The target is a DUF3168 domain-containing protein from Actinomycetes, or possibly one domain of it.

Target sequence: MSTAAVPLLTAIFARLSGSAALQARGVRVYDEVPETAVTPYVTLGDPSELPSDQHDAQGLDVDLDLHVWSRYRGYKEAAEIVALLHAELDRKPLPVDGFTNVSIAAGGARYMRDPDPELRHGVAPFRVWLTVDSTP

Starting minibinder sequence: GEEELIELQMRLSIEAFKELYPDEELTEEDLEELREYLEENIEDIREDPYDFAYVAASHLNAIKRARQ

Here is the predicted structure of the unmutated complex.
């Protein structure tokens, strides 16, 4: 069974890193957050994959959370960035190497305070469906 | 009272939604769902009404996307 984790995260990282809207707000996207990171920024969560049986093909059903980190006092900045993540990803074409019929949909948002009292945390869940490309 | 707070919050949340999702339409069904959500979360609204508007707007978007 092929795993989609690396190619999916690669595709999402590229899409978001190239986003003019995120760049205009000074939002950096990280896979691994450097100690010198400045808010606001987005981090990619770990994907969770399950087989999704299909009549003619191997499918994968993947859950992935994107995380927004903000020091704005309140949730407005985090919510604005989540909306940009939705605009870049929700039901948009997303080529993923080694897979076909890729579909991605936003699953809403959650907002919470971090143990660091000045840090606001937004979580944007996404659901992804992919078909393994078995072409020889 | 509570009803007046909910009406104010409806206006704030609708404005936040239009700011966050300017290309999305709001239907009568959307507004009914929003009101129910606000009524269920009245204590959070009292804590910070302006900030909760953005939380509510994000929730409304999730409801709309689930129907599509």
């Amino acid at each position: 069974m092929s795993t989609a984790a690396v190619p999916l995260l690669t595709a999402i990282f590229a899409r978001l890193s190239g986003s003019a809207a995120l760049q205009a707000r000074g939002v950096r996207v990280y896979d691994e957050v450097p100690e010198t990171a400045v808010t606001p920024y987005v981090t990619l969560g770990d994907p969770s994959e399950l087989p999704s049986d299909q009549h003619d093909a191997q499918g994968l059903d993947v859950d992935l959370d994107l995380h927004v980190w903000s020091r704005y006092r309140g949730y407005k900045e985090a919510a604005e960035i989540v909306a940009l993540l939705h605009a870049e990803l929700d039901r948009k074409p997303l080529p993923v190497d080694g897979f076909t019929n890729v579909s991605i949909a936003a699953g809403g948002a959650r907002y919470m305070r971090d143990p660091d009292p000045e840090l606001r945390h937004g979580v944007a869940p996404f659901r992804v469906w992919l078909t393994v490309d078995s072409t020889p | 009272g509570e009803e007046e707070l909910i009406e104010l919050q409806m206006r704030l949340s609708i404005e936040a939604f239009k700011e966050l999702y300017p290309d999305e339409e709001l239907t009568e069904e959307d507004l009914e769902e929003l009101r129910e959500y606000l009524e269920e979360n009245i204590e959070d609204i009292r804590e910070d009404p302006y900030d909760f508007a953005y939380v509510a707007a994000s929730h409304l978007n999730a409801i709309k996307r689930a129907r599509q």

Every structure and binding outcome here is a computer prediction, and none comes from an experiment.

## Step 1: L20T

We begin with L20T in the binder's first helix, where the leucine rests against the target's A79, E80 and A83. Predicted affinity falls relative to the parent sequence, our name for the leading design at any step. The variant cannot be placed reliably on the target, so we have no new contacts to inspect. Threonine is shorter and more polar, and probably covers this alanine-rich helical surface less well. We keep leucine.

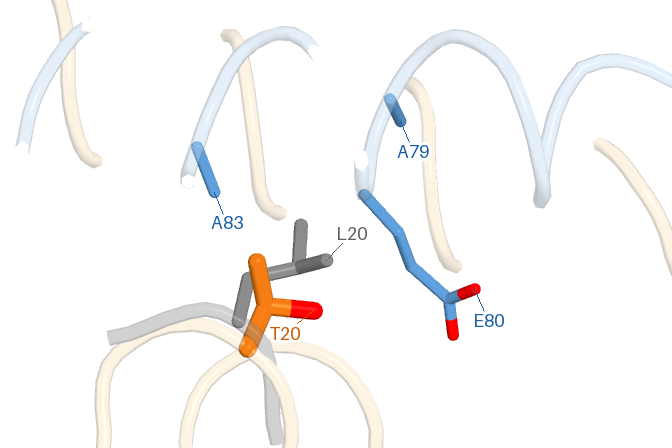
L20T beside target A79, E80 and A83, with the old side chain in gray, the new one in orange and target residues in blue. Here and below, any dashes link polar atoms that lie close in one sampled model; some don't hold up in repeat predictions, and the text doesn't count them.

## Step 2: D51Q/V55T/R65N/Q68E

Next comes D51Q/V55T/R65N/Q68E, along the binder's third helix and tail. D51 sits against target G74 and Y75 and hydrogen-bonds to the Y75 backbone, while V55 touches target Y75 and Y111. R65 forms a salt bridge with target D90 but lies near the like-charged R91, to which binder Q68 hydrogen-bonds.

This variant is predicted to bind worse. Its position on the target is uncertain, and we cannot divide the blame among the edits. None is kept.

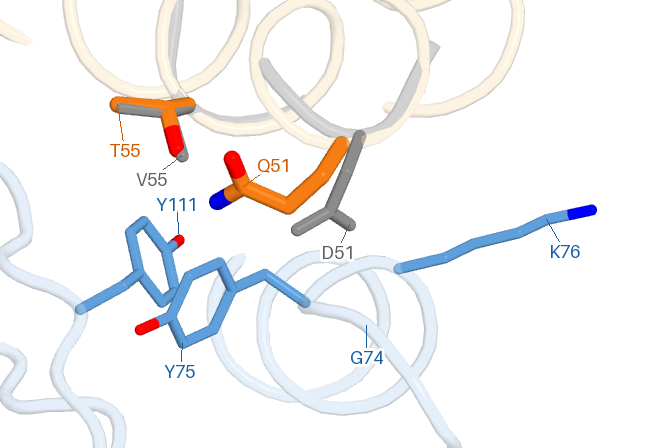
D51Q and V55T, overlaid on the parent's pose, with target G74, Y75, K76 and Y111.

## Step 3: N61F

Now take N61F, in the third helix, where the asparagine only grazes target H86. Predicted binding is much stronger. The phenylalanine settles against H86, and the likely explanation is that its broad, flat ring buries surface that a small amide leaves open. N61F enters the parent sequence.

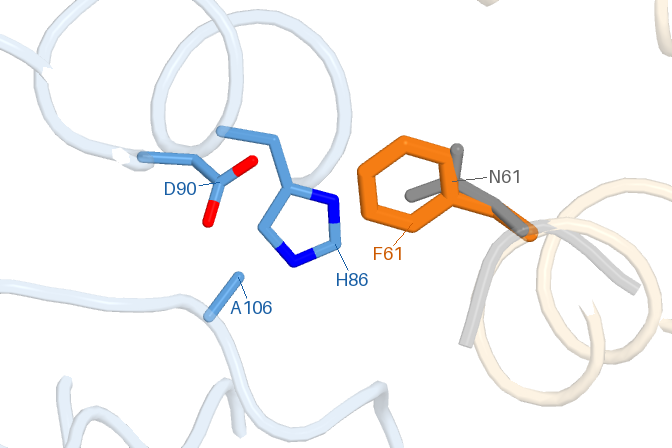
N61F with target H86, D90 and A106.

## Step 4: V55Q

V55Q replaces the binder valine that lies against target Y75 and Y111. Predicted affinity falls sharply.

Glutamine still touches Y111 and hydrogen-bonds to its backbone, but leaves Y75. Elsewhere, binder E19 gains a salt bridge with target K76, and binder Y54 and S58 reach target A79 and A109, respectively. However, binder D51 loses a hydrogen bond to the target's K76 backbone, and S58 no longer rests against Y111. The new contacts apparently cannot make up for a compact, nonpolar group touching both tyrosines. Valine stays.

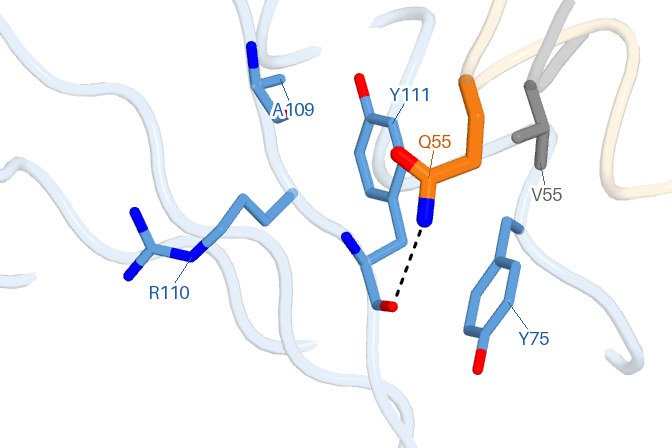
V55Q with target Y75, A109, R110 and Y111.

## Step 5: H59N

With H59N, we change a third-helix histidine that has no consistent contact with the target. Predicted binding is essentially unchanged. Asparagine finds no lasting partner either, which probably explains the result, although the hydrogen bond from binder Q68 to target R91 disappears. The parent sequence stays as it is.

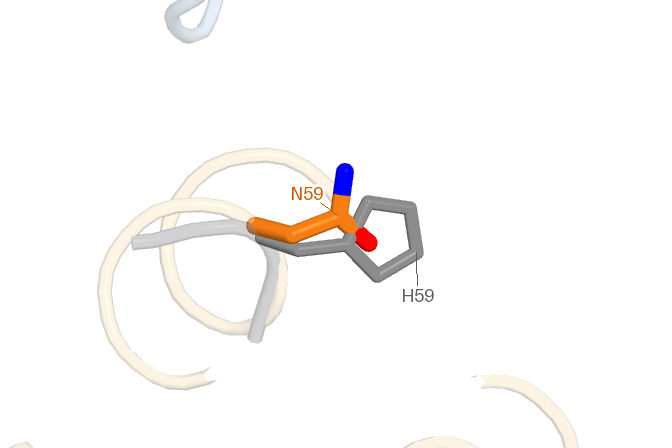
H59N, with no target residue near enough to be drawn.

## Step 6: Q9D/E24Q/S58T/R65S

Consider Q9D/E24Q/S58T/R65S. Binder Q9, in the first helix, and E24, in the following loop, make no regular target contact. S58 touches and hydrogen-bonds to target Y111. R65 pairs with target D90 while lying against the positively charged R91.

Together, the edits are predicted to strengthen binding. T58 keeps the Y111 hydrogen bond and nestles against target A79 and V82. S65 hydrogen-bonds to D90 and R91, with its backbone also bonding to R91, while D9 and Q24 remain out of contact. Binder F61, A62 and Q68 gain contact with target D90, G108 and R91, respectively, and binder L20 loses target A79.

Threonine's extra methyl may fill a small nonpolar space, and serine may relieve repulsion between the arginines, but neither edit is tested alone. All four are carried forward.

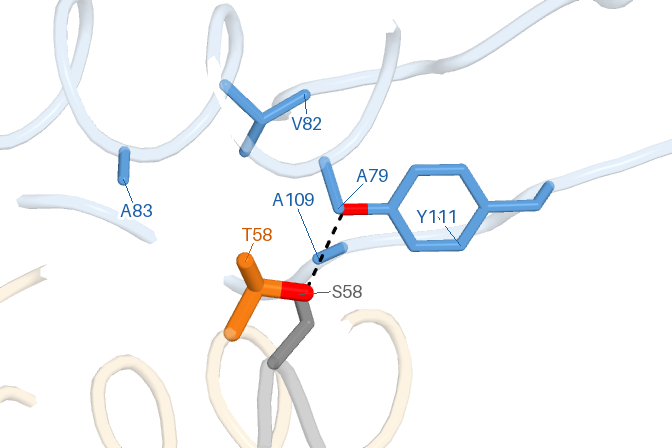
S58T with target A79, V82, A83, A109 and Y111.

## Step 7: Y21Q

Y21Q alters the loop after the binder's first helix. The tyrosine lies against target A83 and H86 and hydrogen-bonds to H86. Predicted binding is greatly reduced. Glutamine bonds to the A83 backbone, but gives up the H86 interactions. This suggests that the site favors a broad ring with a polar tip over a flexible amide, and we retain tyrosine.

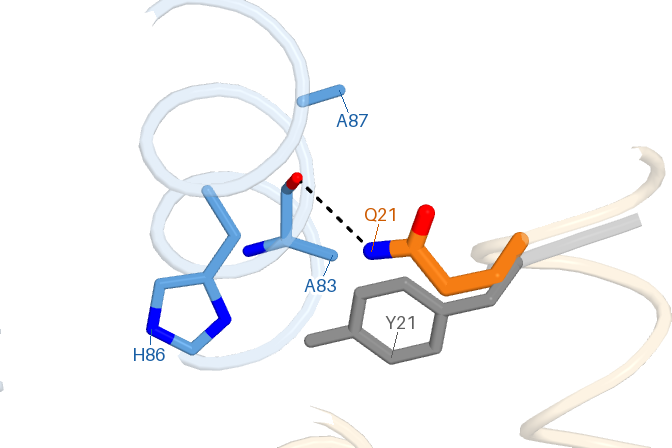
Y21Q with target A83, H86 and A87.

## Step 8: D51V

We turn to D51V. This binder aspartate touches target G74 and Y75 and hydrogen-bonds to the backbone of Y75 and K76. The variant is predicted to bind far worse.

Valine preserves the contact with G74 and Y75 but makes neither hydrogen bond. A target helix begins here, and the free backbone NH groups at the start of a helix are good partners for a carboxylate. Aspartate probably caps that helix, which a hydrocarbon side chain cannot do. D51 remains.

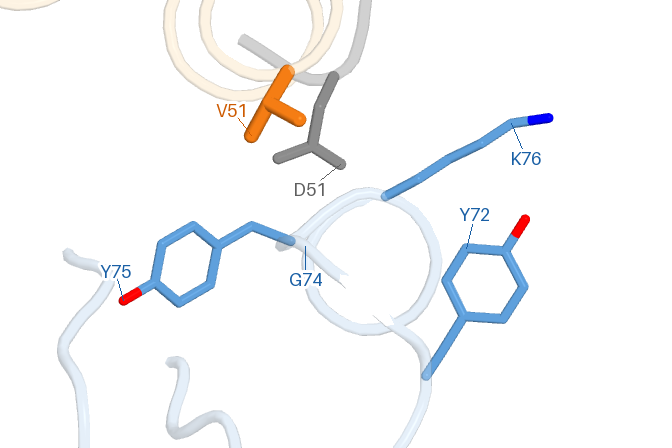
D51V with target Y72, G74, Y75 and K76.

## Step 9: L20M/Y21L/D51Q/S65T

L20M/Y21L/D51Q/S65T spans the interface. Binder L20 touches target E80 and A83, and Y21 engages A83 and H86. Binder D51 bonds to the target's Y75 and K76 backbone, and S65 to D90 and R91.

Predicted affinity falls a long way, and no dependable binding arrangement emerges. Steps 7 and 8 make the loss of Y21 and D51 plausible causes, though these particular replacements are not isolated. We discard the set.

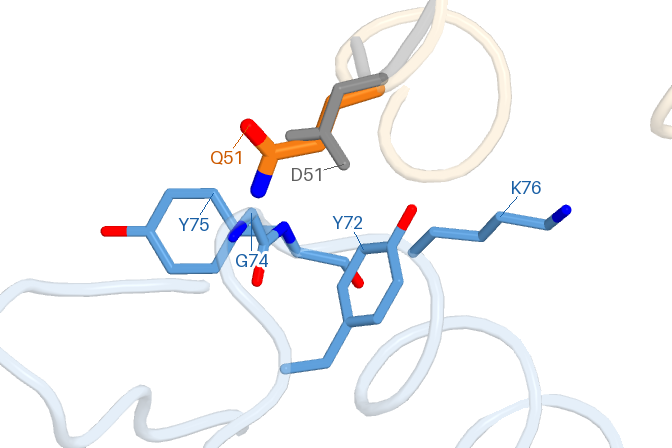
D51Q, overlaid on the parent's pose, with target Y72, G74, Y75 and K76.

## Step 10: L20E/D51S/Y54E/T58G

In L20E/D51S/Y54E/T58G, we replace the leucine beside target E80 and A83 and the aspartate bonded to the Y75 and K76 backbone. Binder Y54 leans on target K76, and T58 touches target A79 and V82 while bonding to Y111.

Predicted binding is much weaker, with the binder's placement unresolved. The edits remove nonpolar surface, add a negative charge near target E80 and put a flexible glycine in a helix. Any of these could contribute, and the parent sequence is retained.

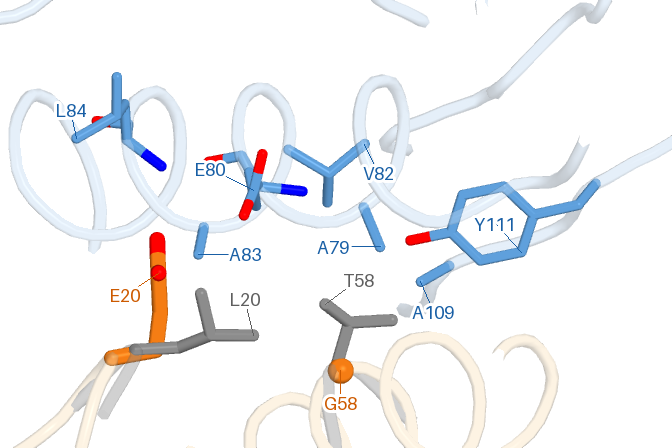
T58G and L20E, overlaid on the parent's pose, with target A79, E80, V82, A83, L84, A109 and Y111.

## Step 11: D51E

D51E lengthens by one carbon the binder side chain that touches target G74 and Y75 and bonds to the Y75 and K76 backbone. The edit is predicted to weaken binding. Glutamate keeps the surface contacts and the Y75 bond, but loses the bond to K76. Charge alone seems insufficient: the shorter aspartate holds its carboxylate where both backbone groups can reach it, so we keep it.

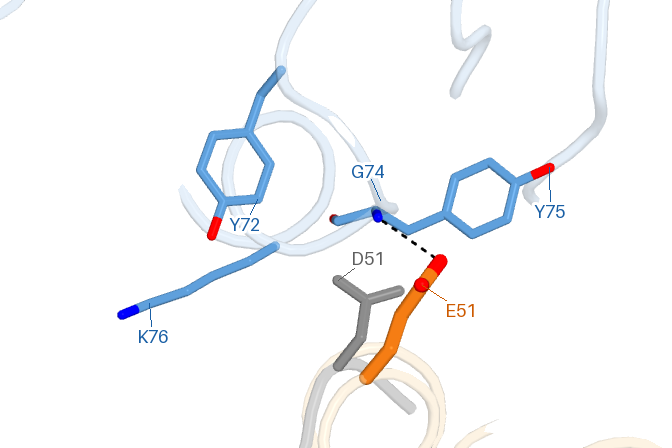
D51E with target Y72, G74, Y75 and K76.

## Step 12: V55E

V55E returns us to the binder valine against target Y75 and Y111. Predicted binding is reduced, and the edit is dropped.

Glutamate lies along target R110 and Y111, away from Y75. Binder E19 gains a salt bridge to target K76, and binder L20 and Y54 reach target A79. Meanwhile, binder D51 loses its K76 bond, and T58 loses target A79 and V82. As with glutamine, a longer polar side chain seems to abandon Y75 and unsettle its neighbors.

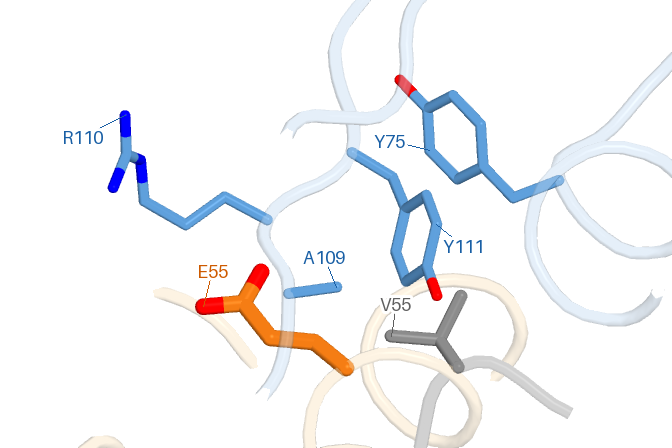
V55E with target Y75, A109, R110 and Y111.

## Step 13: H59Y

H59Y puts a larger ring in place of the binder histidine, which still has no regular target partner. Predicted affinity stays about level. Tyrosine only brushes target A109, probably burying too little surface to matter, and it is not adopted.

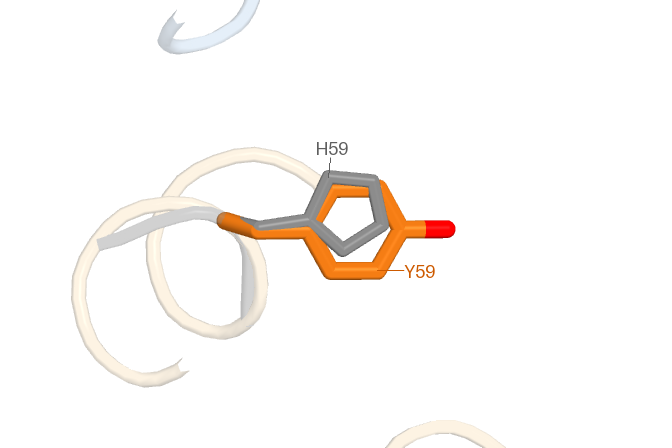
H59Y, with no target residue within drawing range.

## Step 14: H59N

We try H59N again, replacing the same unengaged histidine in a parent sequence that now includes the step 6 edits. Predicted binding is improved. Asparagine rests against target G108 and hydrogen-bonds to the A109 backbone, while binder A62 shifts from target G108 to G107.

The same edit makes no difference in step 5, so its value appears to depend on context. Perhaps the intervening edits seat the helix where a short amide can reach this target loop. H59N joins the parent sequence.

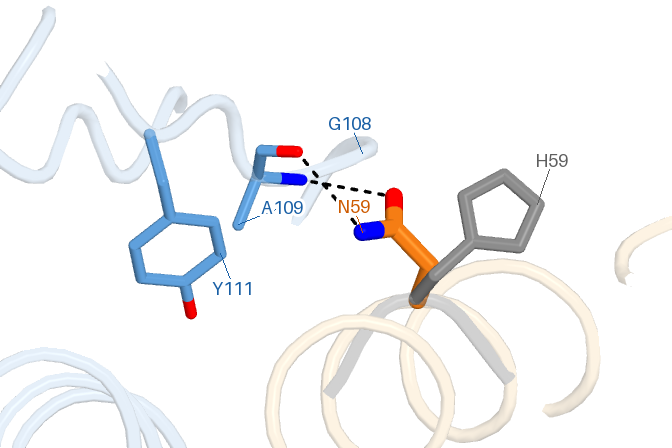
H59N with target G108, A109 and Y111.

## Step 15: L20E

Here L20E is made alone, replacing the binder leucine against target E80 and A83. Predicted affinity falls steeply, and the variant has no well-defined position on the target. Like threonine, glutamate takes away nonpolar surface, and repulsion from E80 may add a further cost. Leucine is retained.

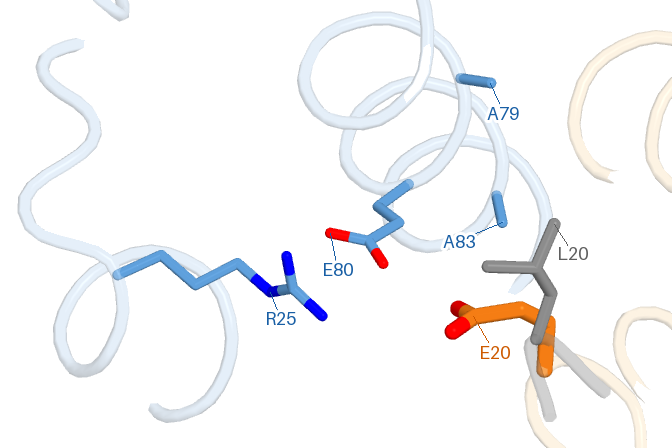
L20E with target R25, A79, E80 and A83.

## Step 16: E19Q/Y21F/D51T/N59W

Now we make E19Q/Y21F/D51T/N59W. Binder E19 sits near the like-charged target E80, and Y21 touches target A83 and bonds to H86. Binder D51 bonds to the target's Y75 and K76 backbone, while N59 touches target G108 and bonds to the A109 backbone.

The combination is predicted to bind much worse, and its modelled placement is too uncertain to read contacts from. Any relief of repulsion at E19 may be outweighed by changing three hydrogen-bonding side chains, but we cannot separate these effects. None is carried forward.

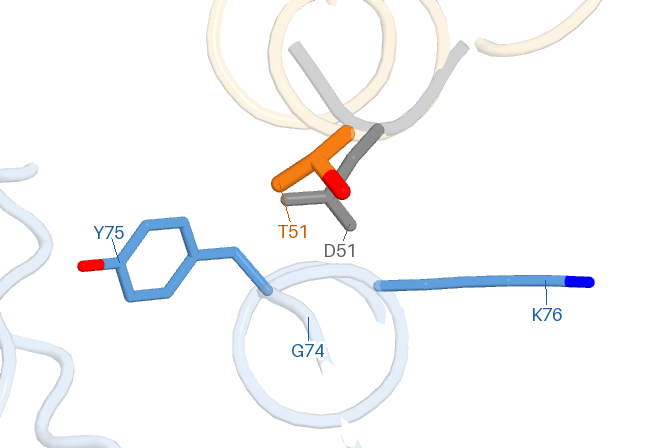
D51T, overlaid on the parent's pose, with target G74, Y75 and K76.

## Step 17: A62E

A62E replaces a third-helix alanine that sits against target G107. Predicted binding is far weaker. Glutamate touches both G107 and G108, and binder N59 loses its contact with G108. These glycines let the helix approach closely, so a long, charged side chain probably crowds the space and sheds water without gaining a charged partner. Alanine stays.

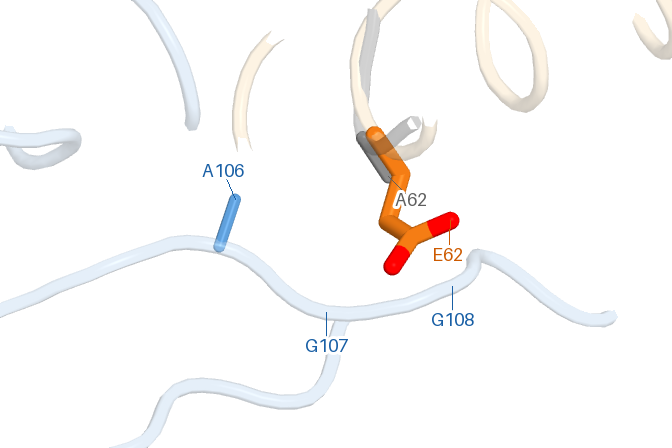
A62E with target A106, G107 and G108.

## What this target favors

The best design is the one from step 14, carrying Q9D/E24Q/S58T/H59N/N61F/R65S. It is predicted to bind far better than the starting design, and its interface is modelled with confidence.

Final sequence: GEEELIELDMRLSIEAFKELYPDQELTEEDLEELREYLEENIEDIREDPYDFAYVAATNLFAIKSARQ

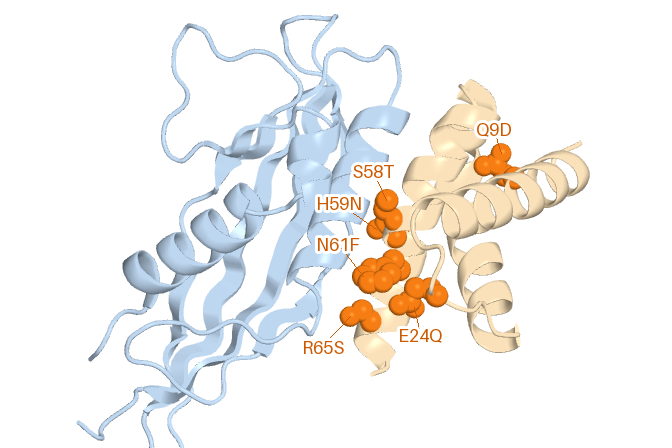
The final complex, with the target in pale blue, the binder in pale orange and side chains that differ from the start as orange spheres.

The predictions favor a binder whose third helix carries most of the interface, supported by L20 and Y21. Around target A83 and H86, they favor nonpolar leucine at binder position 20 and aromatic rings at 21 and 61, with the Y21 hydroxyl bonding to H86. At the target's Y75, they favor aspartate at binder position 51 to bond with the backbone, and a compact hydrophobic residue at 55 that also reaches Y111.

Beside the target's glycine loop, the preference is for a small alanine at binder position 62 and, in the final context, asparagine at 59. Small hydroxyl side chains at 58 and 65 appear to suit target Y111 and the D90 and R91 pair, although their support comes from a combined edit.

The predictions argue against polar replacements at binder positions 20 and 55, losing the ring at 21, lengthening or removing the carboxylate at 51, and a long, charged side chain at 62.